A phenylalanine in a loop near the N terminus was the landmark of this site, offering an aromatic ring among many charged side chains. The target was RsmD from Bacteroidota, the 16S rRNA (guanine(966)-N(2))-methyltransferase, and the binder was an 80-residue minibinder. All structures and binding effects described here were computed, and only experiments could confirm them.

Target sequence: MRIIGGFHKKRQITLPSKIDISPTTDFAKEALFNILRYYTDFIDIDVLDLFSGTGNLSYEFASRGAKNVIAIEKDEFWYKFILQNIEKIKLQSISVYQVDAFQYIANSYDRFDIIFADPPYNIENIEKIPDLIFDNKLLNDEGLLIIEHSAKISFQNHPRLIDHRAYGKVNFSFFQ

Starting binder: MVEIITKEEAKKLFEEAKKKYPKIEKYEYGNNLFVVYSDDEERVIMFVREEDGKIYLNVEFDKKVNGKWKQVGDKDYLVE

Modelled complex:
């Protein structure tokens, strides 16, 4: 996978040959960041990456000038993978924590300009994420929550939904 | 594609941006520096990093559209 913009533009991040997660493709990531420019600036913002996985989105936000990026990943292998890449690439605006994302949401006092969530498609609590984020007041004024999900999940009845985009099998829902 | 430029050419890019834009903001996160040159309608972001003795410069060009910054181009340089 590749960093698309900013400090580390075109930097390759080598994935293990056999992985149990599906990272956002370079194409879908480019499309997402083109859309995000309509809603926010990337310079000097606070970002939360709740189900960071490979760290794909965390690296991109940091490369584009985010002030702080908090990456949450409960799996020990992927936590260590992100930590190693932060040190190797010198992405010093990223902090990675090995903790359950729902536990982080419940206990955090921080506020963010962008919250990104790419939960495993088989997790049962995906539909609760927007309510948990807003009830715990994790977004700054005009902050944006983005959830990556499959077509099997719909947020069409959620009162905070402001946009939805599909790129093949990948769906992004935007909440404000 | 990475265009190779000299240190003098890179300095000229910064000098031209400094002359054109009244607002200058510097950000430093660890060893990485970027500088934002802007007015009310346009901005140029200079992302500077050093890796393995090489200096990489990405220059982003943005315009304000409906109150938000939109990228309209960029240039990627290796400074030698």
């Amino acid at each position: 996978m590749r960093i698309i913009g900013g400090f580390h533009k075109k930097r390759q991040i080598t994935l293990p040959s056999k992985i149990d997660i599906s990272p956002t493709t370079d194409f879908a990531k480019e499309a997402l960041f083109n859309i995000l420019r309509y809603y926010t600036d990337f310079i000097d913002i606070d970002v939360l990456d709740l189900f960071s996985g490979t760290g794909n989105l965390s690296y991109e936000f940091a490369s584009r000038g985010a002030k702080n990026v908090i990456a949450i990943e409960k799996d020990e292998f992927w936590y260590k993978f992100i930590l190693q890449n932060i040190e190797k690439i010198k992405l010093q605006s990223i902090s990675v924590y090995q903790v359950d994302a729902f536990q982080y949401i419940a206990n955090s006092y921080d506020r963010f300009d962008i919250i990104f969530a790419d939960p495993p498609y088989n997790i049962e609590n995906i539909e609760k994420i927007p309510d948990l984020i807003f009830d715990n007041k994790l977004l700054n004024d005009e902050g944006l929550l983005i959830i990556e999900h499959s077509a099997k999940i719909s947020f069409q009845n959620h009162p905070r939904l402001i946009d939805h985009r599909a790129y093949g099998k990948v769906n992004f829902s935007f909440f404000q | 594609m990475v265009e190779i430029i000299t240190k003098e050419e890179a300095k000229k890019l910064f000098e031209e941006a400094k002359k054109k834009y009244p607002k200058i903001e510097k950000y430093e996160y660890g060893n990485n520096l970027f500088v934002v040159y802007s007015d009310d309608e346009e901005r140029v972001i200079m992302f500077v990093r050093e890796e393995d003795g090489k200096i990489y410069l990405n220059v982003e060009f943005d315009k304000k559209v409906n109150g938000k910054w939109k990228q309209v181009g960029d240039k990627d340089y290796l400074v030698e």

In the starting model, the binder laid its β-strands against the target's Phe7 loop and nearby Ile43. Around these lay the target's basic Lys9, Lys10, Arg11 and Arg37 and its acidic Asp41 and Asp44. Each round made substitutions in the template, meaning the best design so far, and was judged against it.

## Round 1: R43Y

R43Y was expected to reduce affinity sharply. The binder's Arg43, on strand 4, had formed a salt bridge with the target's Asp41. Tyrosine removed the charge and put a rigid ring in place of a flexible chain, and either change might have mattered. The variant could not be placed reliably on the target, so the cause remained uncertain. The starting design stayed the template.

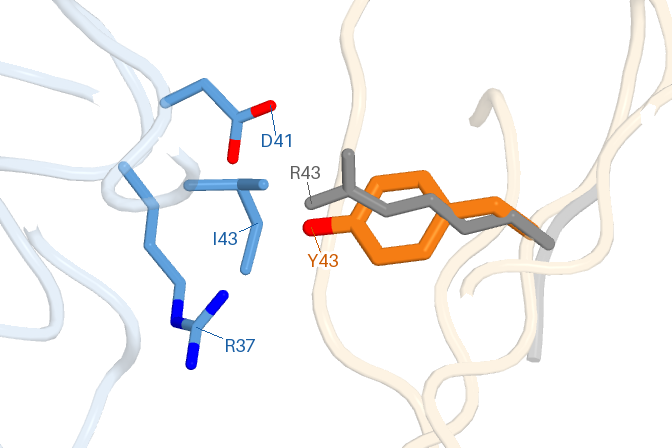
R43Y laid onto the earlier design's pose, with the old side chain in gray, the new one in orange and the target's Arg37, Asp41 and Ile43 in blue. Each close-up shows one of several predicted models, with close polar atoms joined by dashes; the description keeps to bonds found in a majority of the models.

## Round 2: E51R/D62N

E51R/D62N brought a predicted loss and was dropped. On strand 4, the binder's Glu51 had paired with the target's Arg11, while Asp62 on strand 5 had only grazed the target's Arg37. No trustworthy model of the new complex emerged. Reversing one negative charge and removing another probably suited this basic surface poorly, though the two effects could not be separated.

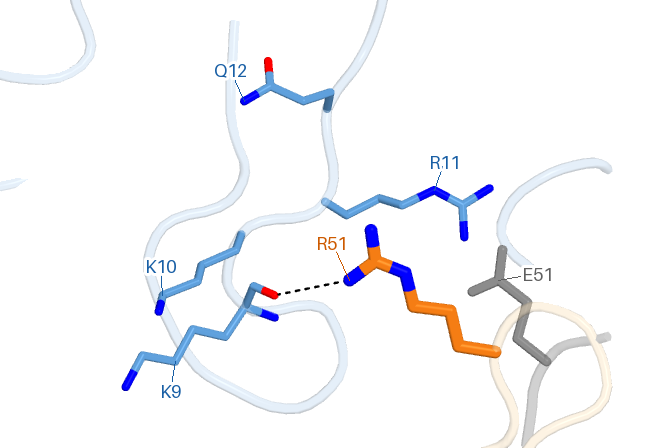
E51R beside the target's Lys9, Lys10, Arg11 and Gln12.

## Round 3: F47Q

For F47Q, the prediction was a large loss of affinity. The binder's Phe47, on strand 4, had rested against the target's Gly6, Phe7 and Arg64, and with glutamine the binding mode became uncertain. A flat ring can cover exposed glycine backbone and fit against aromatic and arginine side chains, which a polar amide probably did less well. Phe47 was retained.

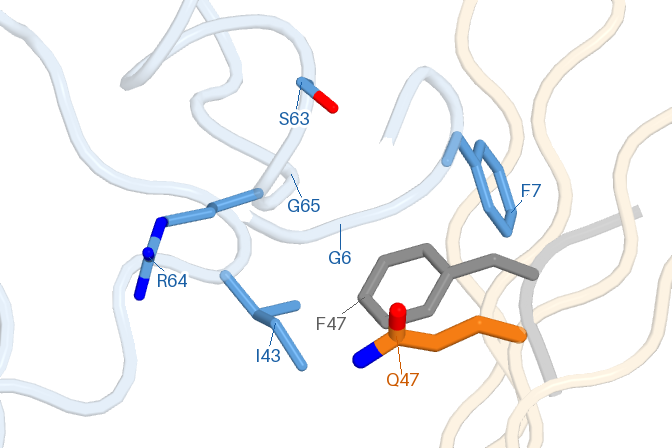
F47Q with the target's Gly6, Phe7, Arg64 and their neighbors.

## Round 4: N32H/I45F

N32H/I45F was expected to enhance affinity. On strand 3, the binder's Asn32 had touched the target's Phe7, and histidine reached both Phe7 and His8. On strand 4, Ile45 had leaned on the target's Ile43, whereas phenylalanine lay against Asp41. The larger rings may have covered more surface, but neither could be credited alone.

Nearby, the binder's Val36 picked up contact with the target's Ile43, and the binder's Asn31 lost a backbone hydrogen bond to the target's Gln92. The binder's Arg43 still touched Asp41 but no longer formed a salt bridge, so that bridge alone was an unlikely explanation for round 1. Both substitutions entered the template.

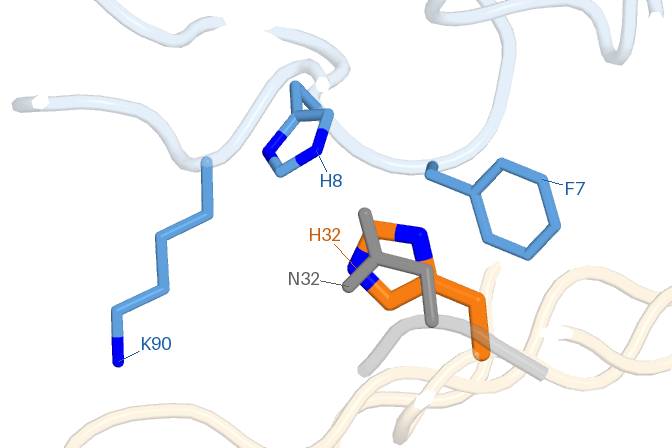
N32H near the target's Phe7, His8 and Lys90.

## Round 5: M46F

A large predicted gain followed from M46F. Neither methionine nor phenylalanine at this strand 4 position made lasting contact with the target, and the binder's Asp76 even lost its salt bridge to the target's Lys10. The contacts therefore did not explain the result. Because side chains alternate along a strand, residue 46 probably pointed away from the face bearing Phe45 and Phe47, where it may have steadied the binder's own fold. Phe46 was carried forward.

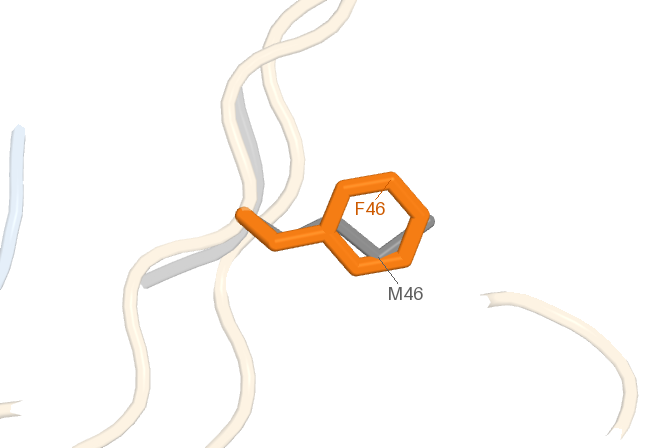
M46F, with no target residue close enough to be drawn.

## Round 6: F34I

F34I was expected to enhance affinity greatly. On strand 3, the binder's isoleucine touched the same target residues as the phenylalanine had, Phe7 and Ile43. The differences lay around it: the binder's Tyr29 gained a hydrogen bond to the target's Asp44, and Phe45 gained contact with the target's Ile43. The binder's Arg43 gave up a hydrogen bond to the backbone of the target's Arg37, and the binder's Lys68 no longer sat near the like charge of the target's Arg165.

A compact, β-branched hydrophobic side chain suits a strand, and here it may have let its neighbors settle more closely. Ile34 joined the template.

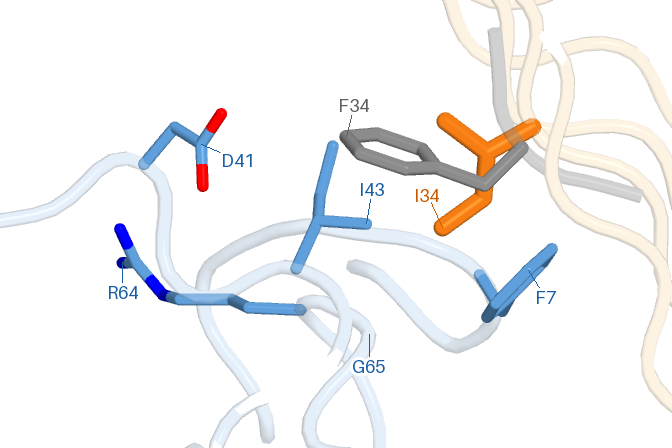
F34I among the target's Phe7, Asp41, Ile43, Arg64 and Gly65.

## Round 7: H32T/R43G

With H32T/R43G came a large predicted loss, and the template stood. The binder's His32 had touched the target's Phe7 and hydrogen-bonded to His8, while the binder's Arg43 had sat near the like-charged Arg37 of the target. Removing that repulsion might have seemed helpful, yet the variant had no dependable binding mode. Glycine tends to destabilize strands and may have loosened the sheet, although threonine could also have contributed.

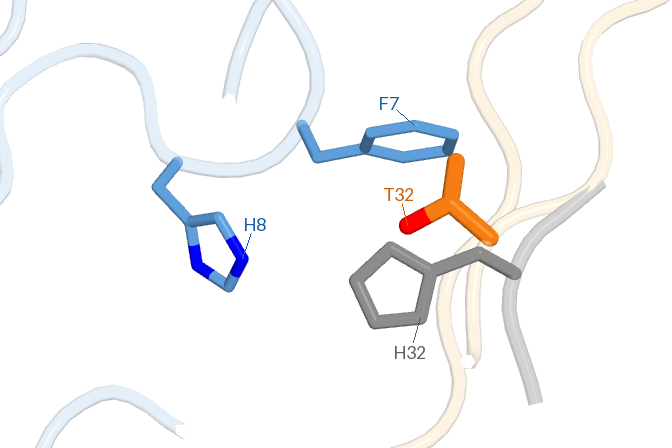
H32T laid onto the earlier design's pose, beside the target's Phe7 and His8.

## Round 8: D74E

D74E left predicted affinity essentially unchanged. The binder's Asp74, on strand 6, had formed a salt bridge with the target's Lys9. Glutamate preserved it and added some packing against the same lysine. Both partners were probably able to adjust to the extra methylene, so either acid served. The template kept Asp74.

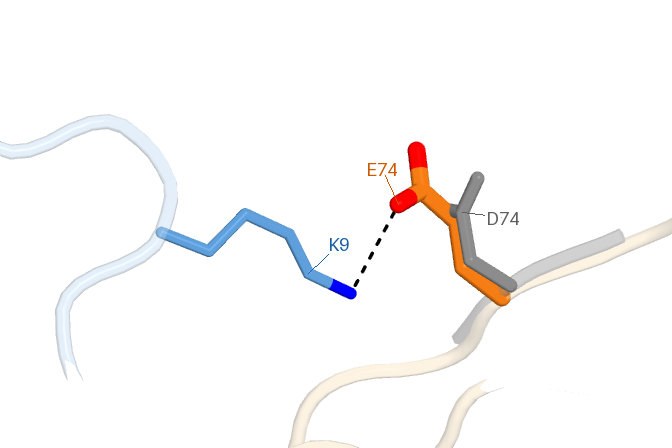
D74E next to the target's Lys9.

## Round 9: I34E

I34E was expected to reduce affinity severely. Glutamate still reached the target's Phe7 and Ile43, but the surrounding changes of round 6 were reversed, with the binder's Tyr29 losing its bond to Asp44 and Phe45 its contact with Ile43. Placing a carboxylate between hydrophobic groups probably cost it water without supplying a charged partner. Phenylalanine, isoleucine and glutamate had all touched the same residues, which suggested that fit and chemistry mattered more than contact alone. Ile34 stayed.

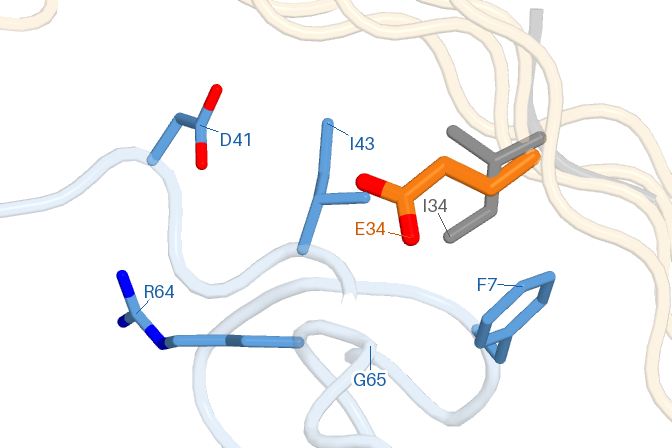
I34E with the target's Phe7, Ile43 and surrounding residues.

## Round 10: K75W

The outcome of K75W was a predicted loss. The binder's Lys75, on strand 6, had made no persistent target contact, and tryptophan only brushed the target's Lys9. The binder's Asp76 regained a salt bridge with the target's Lys10, but Gln71 lost its hydrogen bond to the target's Arg37. The bulky ring may have disturbed the strand while finding little to cover. It was not adopted.

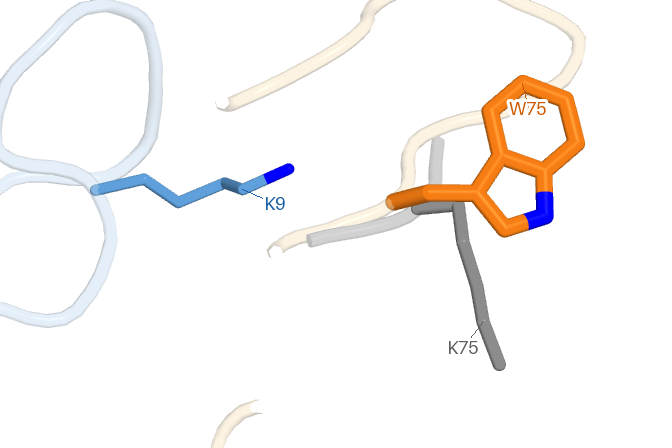
K75W near the target's Lys9.

## Round 11: Y27F/F47M

Y27F/F47M was expected to reduce affinity substantially and was set aside. On strand 2, the binder's Phe27 kept the contacts that tyrosine had made with the target's Ile43 and Asp44. Met47 still touched the target's Gly6 and Phe7 but no longer reached Arg64. Together with round 3, this suggested that position 47 benefited from an aromatic ring, beyond simple hydrophobicity. A cost from removing the Tyr27 hydroxyl could not be excluded.

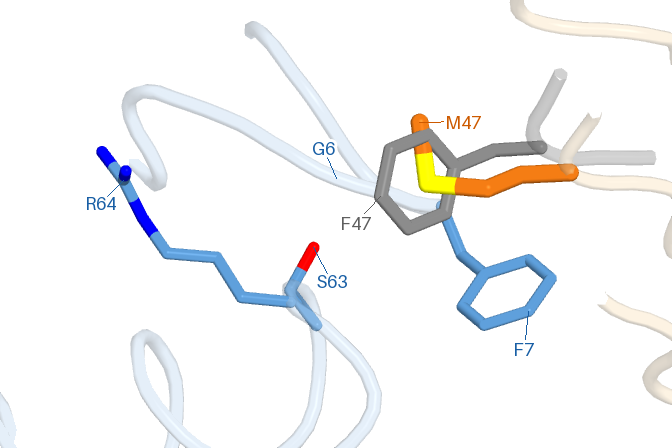
F47M against the target's Gly6, Phe7, Ser63 and Arg64.

## Round 12: F45D/E60M

A large predicted loss accompanied F45D/E60M. The binder's Phe45 had covered the target's Asp41 and Ile43, whereas aspartate scarcely reached Ile43 and brought negative charge to an already acidic area. On strand 5, the binder's Glu60 had made a salt bridge with the target's Arg37 and a hydrogen bond to the Gly6 backbone, and methionine kept neither. Either substitution could have been costly, and the return of the bridge from the binder's Arg43 to Asp41 did not compensate. The template was unchanged.

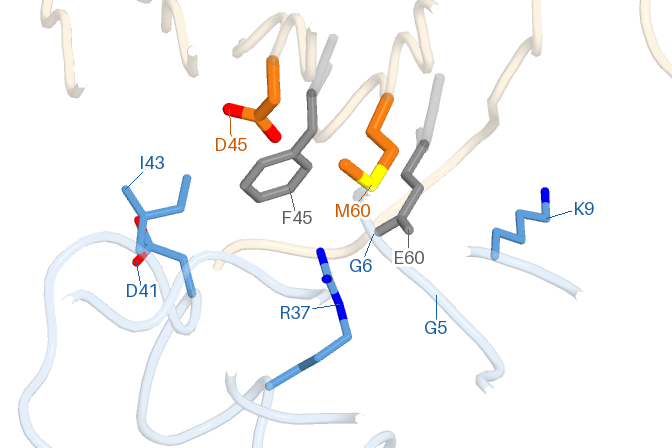
F45D/E60M with target residues including Gly6, Arg37, Asp41 and Ile43.

## Round 13: V36A

V36A was expected to leave affinity about where it was. By then the binder's Val36, on strand 3, only skimmed the target's Ile43, and alanine made no stable contact. So marginal an interaction had apparently contributed little. Valine remained in the template.

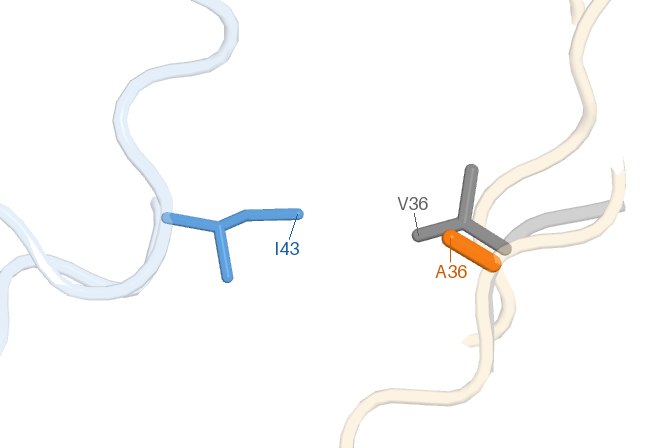
V36A beside the target's Ile43.

## Round 14: M1Y/W69L

M1Y/W69L produced a large predicted loss and was discarded. The binder's N-terminal Met1 had lightly touched the target's Lys10, and tyrosine did not hold that contact. On strand 6, leucine grazed the target's Arg37 and Tyr38 just as Trp69 had. These small differences did not account for the outcome. Tryptophan may have supported the binder's own structure, but it was not tested separately.

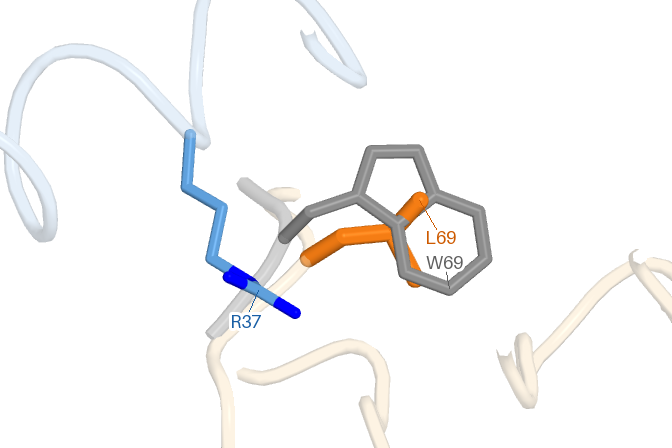
W69L near the target's Arg37.

## Round 15: H32A

H32A gave neither a clear predicted gain nor a loss. Alanine kept contact with the target's Phe7 but could not hydrogen-bond to His8. Meanwhile the binder's Tyr29 gained contact with Phe7, and Arg49 with His8, perhaps compensating. The histidine ring thus seemed dispensable, which pointed tentatively toward I45F in round 4 and R43G in round 7 as the more influential substitutions. The template kept His32.

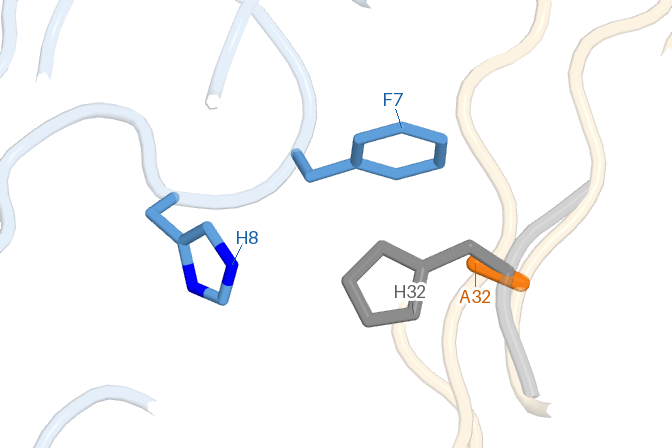
H32A with the target's Phe7 and His8.

## The final design

The best design was the template from round 6, carrying N32H/F34I/I45F/M46F. It showed a large predicted gain over the start, and its interface was modelled with confidence.

Final binder: MVEIITKEEAKKLFEEAKKKYPKIEKYEYGNHLIVVYSDDEERVFFFVREEDGKIYLNVEFDKKVNGKWKQVGDKDYLVE

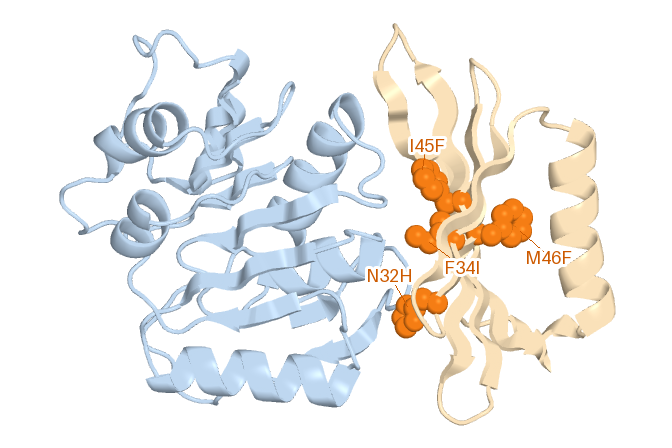
The whole final complex, with the target in pale blue, the binder in pale orange and the side chains that differ from the start as orange spheres.

## What the predictions favored

The predictions favored a hydrophobic center over the target's Phe7 and Ile43. In the binder, this meant compact isoleucine at 34, an aromatic ring at 47 facing Gly6, Phe7 and Arg64, and probably a large nonpolar residue at 45. The binder's Tyr27 and Tyr29 flanked this center at the target's Asp44, while Arg49 and Asn58 hydrogen-bonded to the backbone of the Phe7 loop.

Around the center, the preferred design met the target's basic residues with acids: Glu51 faced Arg11, Glu60 and Asp62 faced Arg37, and Asp74 and Asp76 faced Lys9. Glutamate served equally at 74, and binder positions 32 and 36 tolerated alanine.

The models argued against charged or polar side chains at binder positions 34 and 47, tryptophan at 75 and, on the evidence of paired substitutions, removing the acids around the rim. They also favored keeping the binder's Phe46, Arg43 and possibly Trp69, whose value was not evident from their target contacts and may have lain in supporting the binder's fold.